# Replacements in a minibinder against a teleost THD domain-containing protein

## The starting design

The starting design was a 75-residue minibinder that paired its strands with those of its target, a THD domain-containing protein from Teleostei. Every structure and outcome described here was computed, and none rests on a binding measurement.

Target sequence: MLSSAASALLNVVLYSQVLFKSPSTVMGYIIQSWGSTNPETASTELLRCLQEMPDETPANSCYTAGIVQLHQGDELELVIPYRPQALVSMDADSTFFGVLQLN

Starting design: MSVYRIDKLRLSIDREGDKLIISLEVEYDGEVLVENEREVDLSDDDDAVRTVTHTLYDEDGKPLLGVDVVIRRDN

Predicted starting complex, target first:
């Protein structure tokens, strides 16, 4: 039996930047959501960002933005997978996240 | 020090009527390094669109990780 979804469908602008400070060939992250009404889906990948890192000056920013659809009550995660040694500058003008509701 | 080893940033935005609750967590290897929660009362705003900026701060008052949330009051 399919239940009719009563939660509002939200169109949002997501934007994010992460300043990486790690020597590696590639750094990156994923923005994903977790739905409170769909426990069978672990997460939904919404956006991703990848950047090559220079060897001699290991600093590069990774910015991405997009329009995505969410349901009210969803959680958002920015995840840096498979890179346990990743270093991030957490200065607010270097690493930030934005969620803008359109509707 | 503003450079951290992290692998996850978790953002939760919950709305109960005119109350908006914004929760931020920064994690590494399953441990929460920094967390903050902010509650915003939307009932005193006569605009249909509300902008909330949520910023973490270190011990010296330096802004860390800025999060902007723009929501519609009537939703």
């Amino acid at each position: 039996m399919l239940s009719s979804a009563a939660s509002a469908l939200l169109n949002v602008v997501l934007y994010s930047q992460v300043l990486f400070k790690s020597p590696s060939t590639v750094m990156g992250y994923i923005i994903q959501s977790w739905g409170s009404t769909n426990p069978e889906t672990a997460s939904t990948e919404l956006l991703r960002c990848l950047q090559e890192m220079p060897d001699e000056t290991p600093a590069n920013s990774c910015y991405t933005a997009g329009i995505v659809q969410l349901h009210q009550g969803d959680e958002l995660e920015l995840v840096i997978p498979y890179r346990p040694q990743a270093l991030v500058s957490m200065d607010a003008d270097s690493t930030f996240f934005g969620v803008l509701q359109l509707n | 020090m503003s450079v951290y080893r992290i692998d996850k940033l978790r953002l939760s935005i919950d709305r109960e009527g005119d109350k908006l609750i914004i929760s931020l967590e920064v994690e590494y290897d399953g441990e929460v390094l920094v967390e903050n929660e902010r509650e915003v009362d939307l009932s005193d705003d006569d605009d249909a669109v509300r902008t909330v900026t949520h910023t973490l701060y270190d011990e010296d008052g330096k802004p860390l990780l800025g999060v902007d949330v723009v929501i519609r009051r009537d939703n």

Three stretches of the binder formed backbone hydrogen bonds with the target. Binder Ser2 and Tyr4 paired with target Met90 and Val88. In the binder's second strand, Asp7, Leu9 and Leu11 paired with target Ile80, Leu78 and Leu76, while its sixth strand ran along the target from Phe97 to Gln101. Several binder side chains gathered around target Met90, and binder Arg10 and Lys62 formed salt bridges with target Glu77 and Asp91, respectively.

Each mutant was made from, and compared with, the best design up to that point, called the parent sequence.

## K8E and G66E

The mutant carrying K8E and G66E scored about level with the parent sequence. Binder Lys8 had rested against target Glu77 and Val79; glutamate left both, possibly repelled by the acidic Glu77. Binder Glu66 added packing on target Ala92 and a backbone bond to target Thr95. The second strand lost its backbone pairing, but new contacts from binder residues 5 to 7 may have helped to compensate.

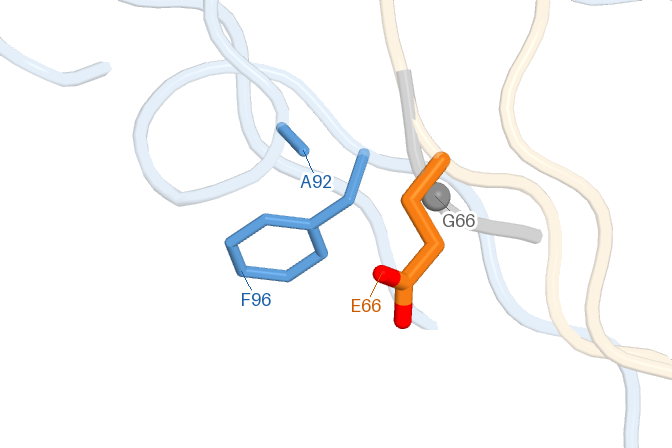
G66E beside target Ala92 and Phe96, with the old side chain in gray, the new one in orange and target residues in blue. Dashes in these pictures mark polar contacts in a single prediction; the description keeps to bonds found in a majority of the models.

## Y4R and N75D

Together, Y4R and N75D had a neutral predicted effect. In the binder's first strand, Arg4 kept the backbone bond to target Val88 and the packing on target Met90, suggesting that its aliphatic stem could stand in for the ring. The binder's terminal residue lost its hydrogen bond to the backbone of target Asn103.

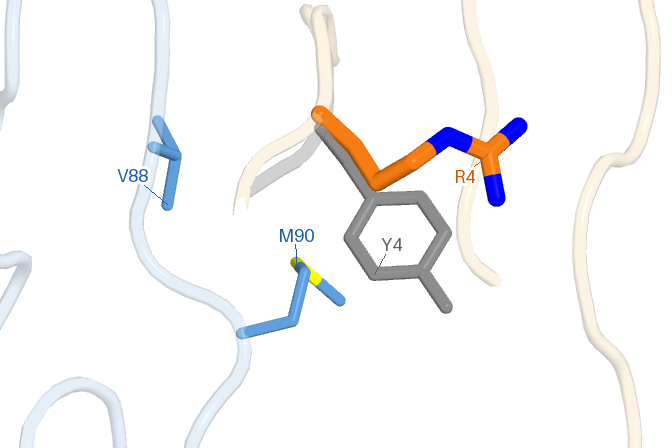
Y4R with target Val88 and Met90.

## I6M and Y28F

With I6M and Y28F, the modelled interface deteriorated. Binder Ile6, in the loop after the first strand, had lain against target Ile80 and Val88, whereas methionine contacted target Met90. Binder Phe28 lacked the hydroxyl of tyrosine and lost the hydrogen bond to the backbone of target Pro84. Either change could have been responsible.

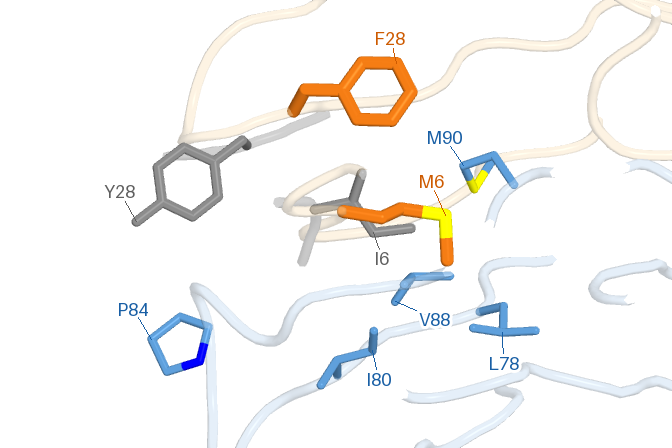
I6M and Y28F among target Leu78, Ile80, Pro84, Val88 and Met90.

## R10K and L64Y

The replacements R10K and L64Y left the prediction essentially unchanged. Binder Lys10 still touched target Glu77 but no longer formed the salt bridge, and binder Tyr64 took over the leucine's contact with target Met90. Added packing, of binder Ile6 on target Met90 and binder Arg72 on target Leu102, may have offset the loss.

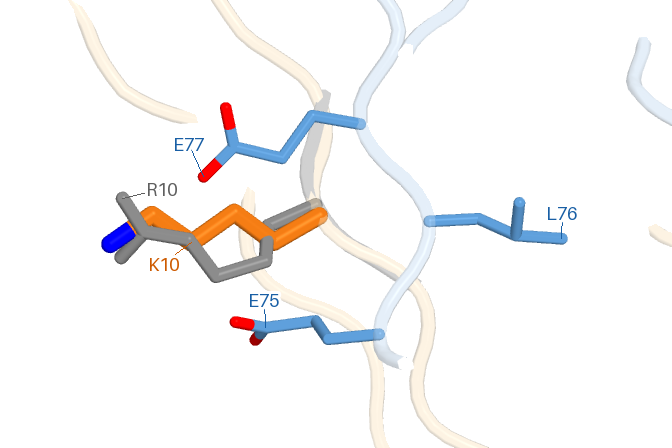
R10K alongside target Glu75, Leu76 and Glu77.

## I6V

On its own, I6V came out even with the parent sequence in the prediction and was not retained. Valine, shorter by one carbon but still β-branched, kept the contact with target Val88 and gave up that with target Ile80, which therefore seemed dispensable.

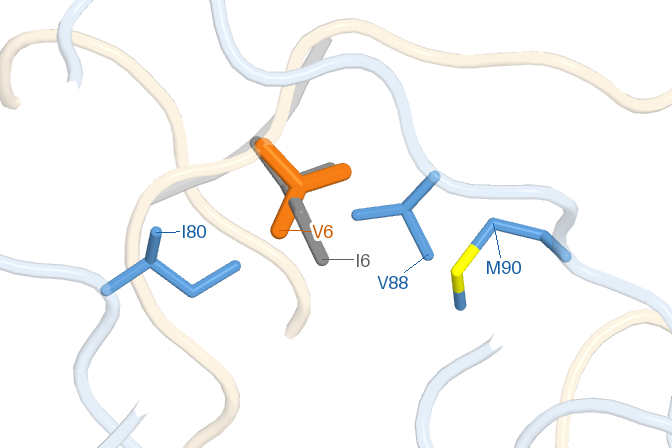
I6V near target Ile80, Val88 and Met90.

## N75Q

N75Q made no appreciable difference to the modelled interaction. The longer amide at the binder's C-terminus did not keep the hydrogen bond to target Asn103, again suggesting that this bond mattered little. Elsewhere, binder Arg5 gained a hydrogen bond to the backbone of target Pro84, and binder Ile6 lost contact with target Ile80.

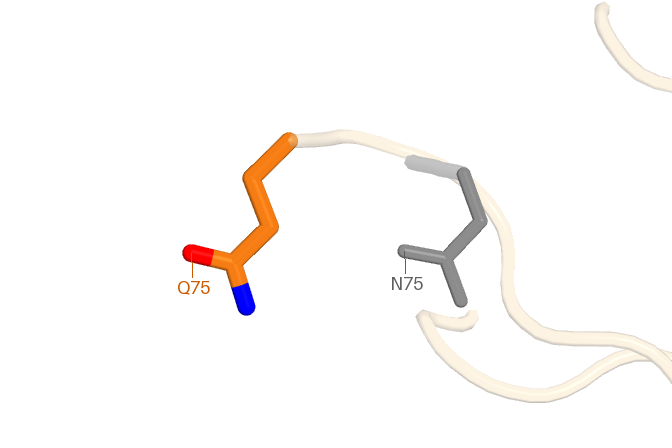
N75Q, with the old binder laid onto the new pose and no target residue near enough to draw.

## S2M and R72E

The S2M and R72E mutant scored far below the parent sequence. Binder Ser2 had hydrogen-bonded to target Met90 and Asp91, and binder Arg72, in the sixth strand, had engaged target Gln101 and Asn103. The mutant could not be placed reliably on the target, so neither the lost hydroxyl nor the reversed charge could be singled out as the cause.

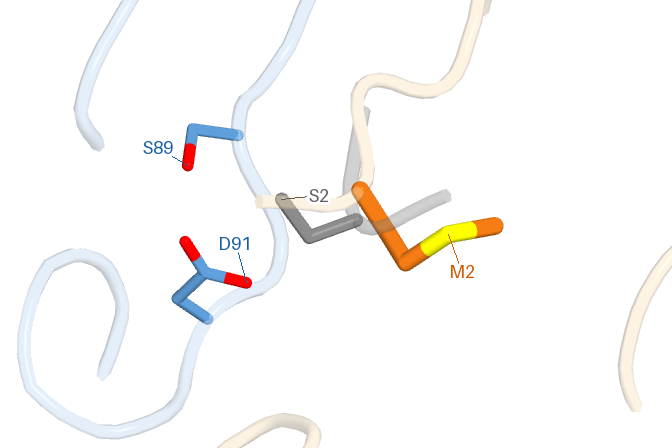
S2M with target Ser89 and Asp91.

## L11K and P63N

For L11K with P63N, the predicted effect was strongly negative. No dependable binding arrangement emerged. Binder Leu11 had sat against target Leu76 and Phe97, a nonpolar patch likely to accommodate lysine poorly. Replacing binder Pro63 may also have loosened the loop that bonded to the backbone of target Ala92.

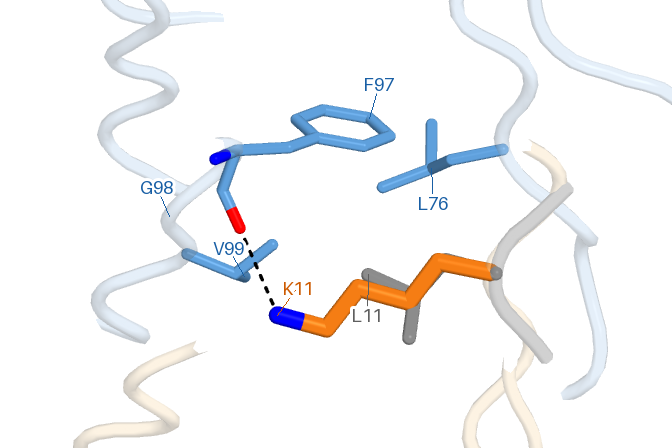
L11K beside target Leu76, Phe97, Gly98 and Val99.

## L11V and R72G

The modelled interaction got weaker with L11V and R72G. Binder Val11 still touched target Phe97, but its backbone bond moved from target Leu76 to Leu78, suggesting a slip in strand register. Binder Gly72 only grazed target Gln101, without the arginine's packing or hydrogen bond. The bond from binder Tyr28 to target Pro84 also disappeared, and new hydrogen bonds to target Glu75 and Thr95 apparently did not make up the difference.

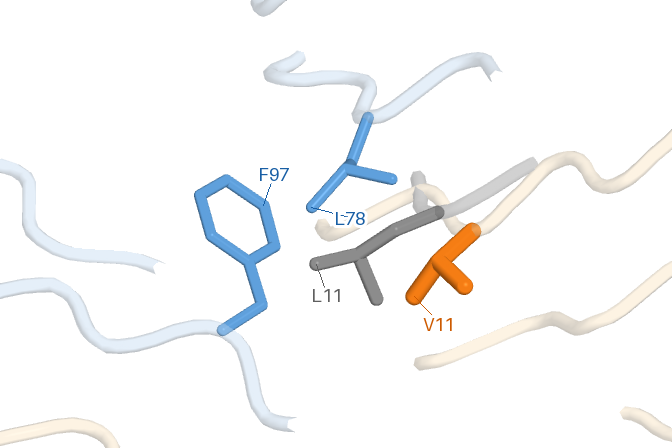
L11V with target Leu78 and Phe97, the old binder being laid onto the new pose.

## L9M and P63S

Combining L9M with P63S gave a mutant that scored on a par with the parent sequence. Binder Met9 kept its backbone pairing and added side-chain contacts with target Leu78 and Thr95, while binder Ser63 lost the backbone bond to target Ala92. A gain in the strand may have cancelled a loss in the loop.

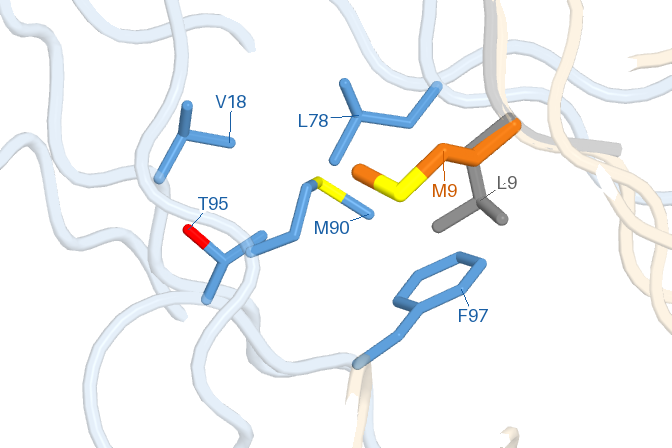
L9M among target Val18, Leu78, Met90, Thr95 and Phe97.

## D7E and R15G

After D7E and R15G, the modelled interface deteriorated sharply. Binder Asp7 had paired with the backbone of target Ile80, whereas binder Arg15 had only brushed target Gln72. The mutant's position was too uncertain for its contacts to explain the result. Both replacements lay in the second strand, which glycine in particular might have destabilized.

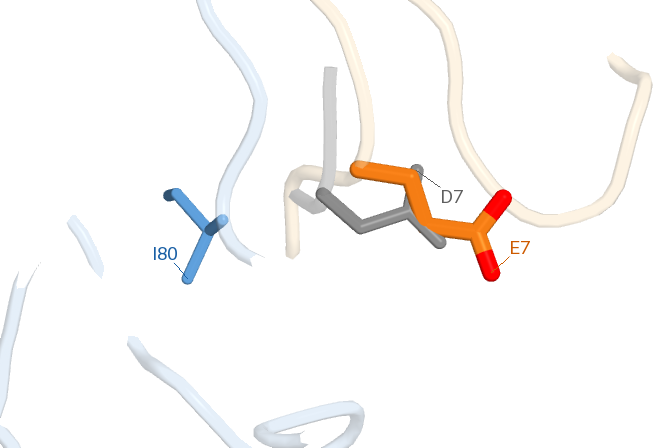
D7E next to target Ile80.

## L9I

The L9I mutant came out ahead in the prediction and became the parent sequence. Binder Ile9 made the same backbone bond to target Leu78 as leucine had, and binder Ser12 gained a hydrogen bond to target Glu75. The contacts at position 9 did not themselves explain the gain. β-branched residues favor extended backbones, so isoleucine may have steadied the pairing strand.

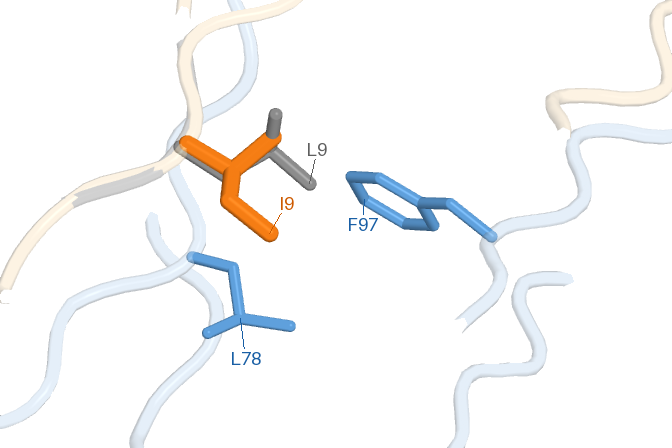
L9I with target Leu78 and Phe97.

## M1E and V70T

With M1E and V70T, the modelled interaction got stronger, and both replacements were carried forward. Binder Met1 had scarcely reached target Lys21; glutamate formed a salt bridge with it and both hydrogen-bonded to and lay against target Ser89, although it also approached the like charge of target Asp91. Binder Thr70, similar in shape to valine, preserved the backbone bonds to target Val99 and Gln101 and the contact with target Leu100. Binder Tyr28 also gained packing on target Pro84. The new N-terminal contacts offered a plausible explanation, but neither replacement was tested alone.

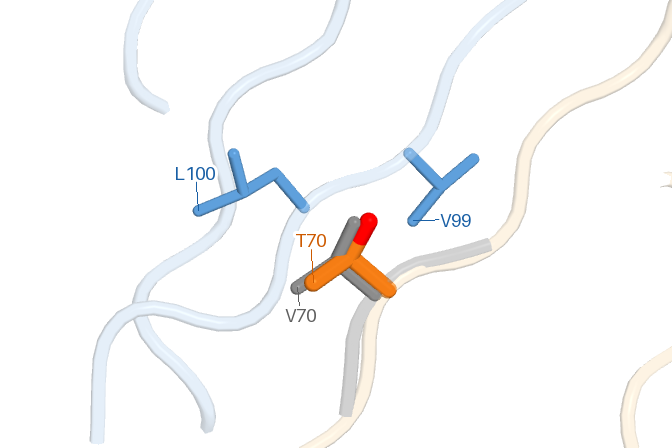
V70T beside target Val99 and Leu100.

## Y4F and L64A

The predicted effect of Y4F and L64A was negative. Binder Phe4 kept the tyrosine's contacts, but binder Ala64 hardly reached target Met90. The salt bridge from binder Lys62 to target Asp91 was lost, as were the contacts of binder Arg72 with target Gln101. Thinner packing around target Met90 may have contributed, though a role for Y4F could not be excluded.

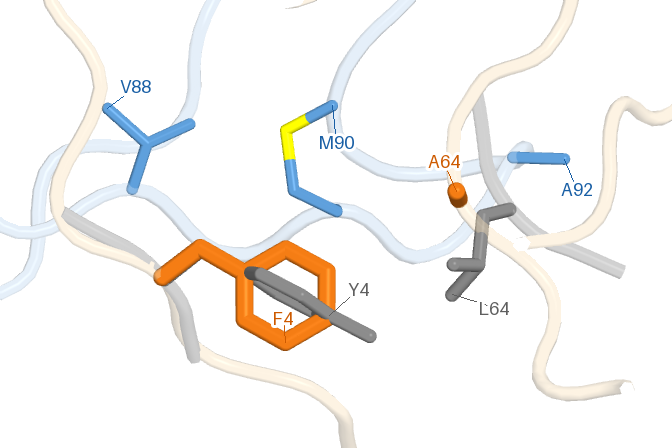
Y4F and L64A around target Val88, Met90 and Ala92.

## D7W

The D7W mutant came out behind in the prediction. Binder Trp7 retained the backbone bond to target Ile80 and settled against target Pro84. However, binder Tyr28 lost its own packing on that proline, and binder Lys8 no longer rested on target Glu77. The bulky indole appeared to gain its contact at its neighbors' expense.

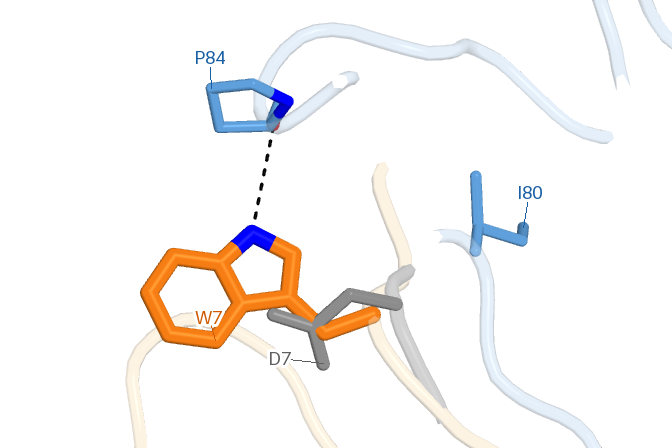
D7W with target Ile80 and Pro84.

## I6V and R38K

When I6V was paired with R38K, the modelled interface improved, and the mutant became the parent sequence. Binder Val6 kept its contact with target Val88, left target Ile80 and added a backbone bond to target Ala86. Binder Ile9 now packed against target Leu78 and Phe97, and binder Arg10 gained a salt bridge with target Glu75, although binder Arg5, Leu11 and Tyr28 lost some packing. Position 38, in the binder's fourth strand, had no lasting contact with the target before or after. Since I6V alone had been neutral earlier, the gain may have depended on R38K or on the replacements adopted in between.

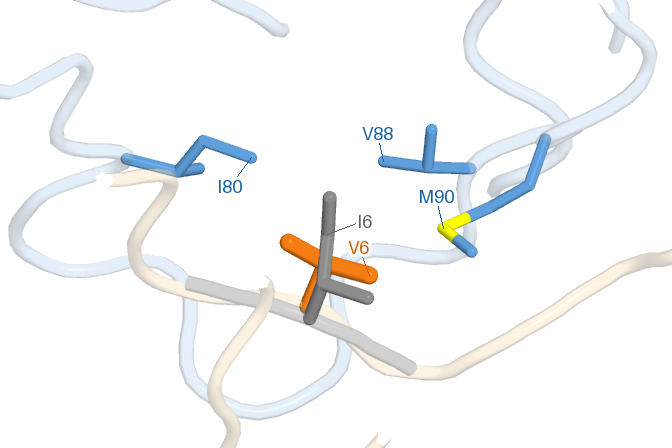
I6V alongside target Ile80, Val88 and Met90.

## R10S

The R10S mutant scored below the parent sequence. Binder Arg10 had bridged target Glu75 and Glu77, which the short, neutral serine only skimmed. Binder Lys8 formed a salt bridge with target Glu77 instead, but binder Val6 lost its bond to target Ala86 and binder Ile9 its packing on target Leu78. Given the earlier tolerance of lysine, this acidic patch seemed to prefer a long, positive side chain.

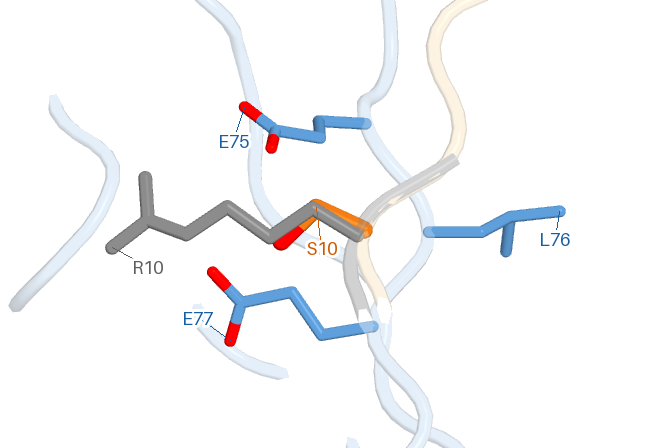
R10S opposite target Glu75, Leu76 and Glu77.

## R5P and N36S

R5P and N36S were neutral in the prediction, and the parent sequence stood. Binder Pro5 stayed against target Leu87 but lacked the arginine's hydrogen bond to target Gln85. Neither residue at binder position 36 engaged the target consistently. Binder Val6 gained contact with target Ile80, while binder Arg10 lost its salt bridge with target Glu75.

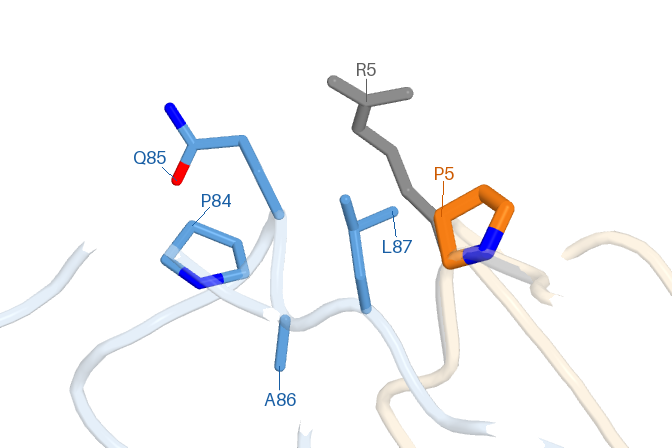
R5P with target Pro84, Gln85, Ala86 and Leu87.

## V6R and G66A

The modelled interaction got much weaker with V6R and G66A. Binder Arg6 lost the valine's backbone bond to target Ala86 and made only glancing contact with target Ile80, Val88 and Met90, whereas binder Ala66 kept the backbone bond to target Phe97. Binder Ser2 also lost its bond to target Asp91, and binder Ile9 its packing on target Leu78. A long, charged side chain at a nonpolar site was the likelier cause, although the replacements were not separated.

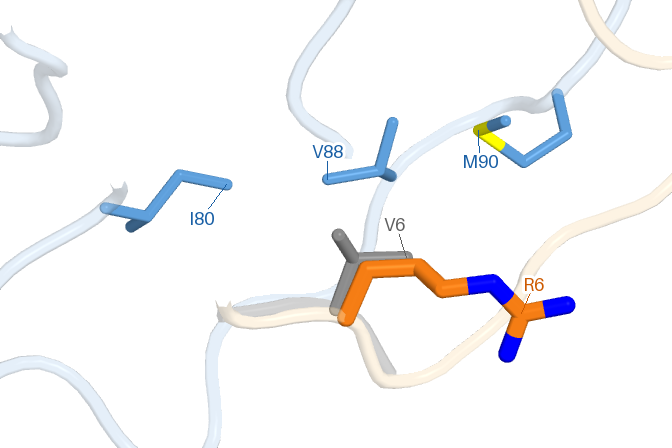
V6R near target Ile80, Val88 and Met90.

## The final design

The best design carried M1E, I6V, L9I, R38K and V70T. It scored far above the starting design, and its interface was predicted with confidence.

Final sequence: ESVYRVDKIRLSIDREGDKLIISLEVEYDGEVLVENEKEVDLSDDDDAVRTVTHTLYDEDGKPLLGVDVTIRRDN

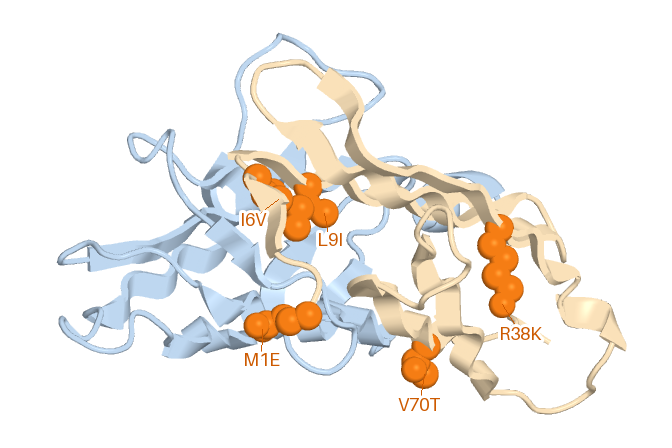
The whole final complex, with the target in pale blue, the binder in pale orange and the side chains that differ from the start as orange spheres.

## What the target wants from a binder

The predictions favored a binder held by backbone pairing along three stretches: binder residues 2 to 6 with target Ala86 to Met90, the second strand with target Leu76 to Ile80, and the sixth strand with target Phe97 to Gln101.

On that framework, they favored compact nonpolar residues at binder position 6, isoleucine at 9 and leucine at 11, facing target Val88, Leu78, Phe97 and Leu76. Around target Met90, they accepted side chains large enough to reach it: tyrosine or arginine at binder position 4, and leucine or tyrosine at 64. Valine and threonine at binder position 70 both packed against target Leu100. The favored charges complemented the target's, with a positive residue at binder position 10 opposite target Glu75 and Glu77 and, less certainly, glutamate at binder position 1 beside target Lys21. Binder positions 5 and 75 tolerated change.

The predictions disfavored tryptophan at binder position 7 and serine at 10. Evidence from paired replacements, which was less specific, also argued against a positive charge at binder position 6 or 11, against cutting back the side chains at 64 or 72, and against the combinations I6M with Y28F, S2M with R72E, and D7E with R15G.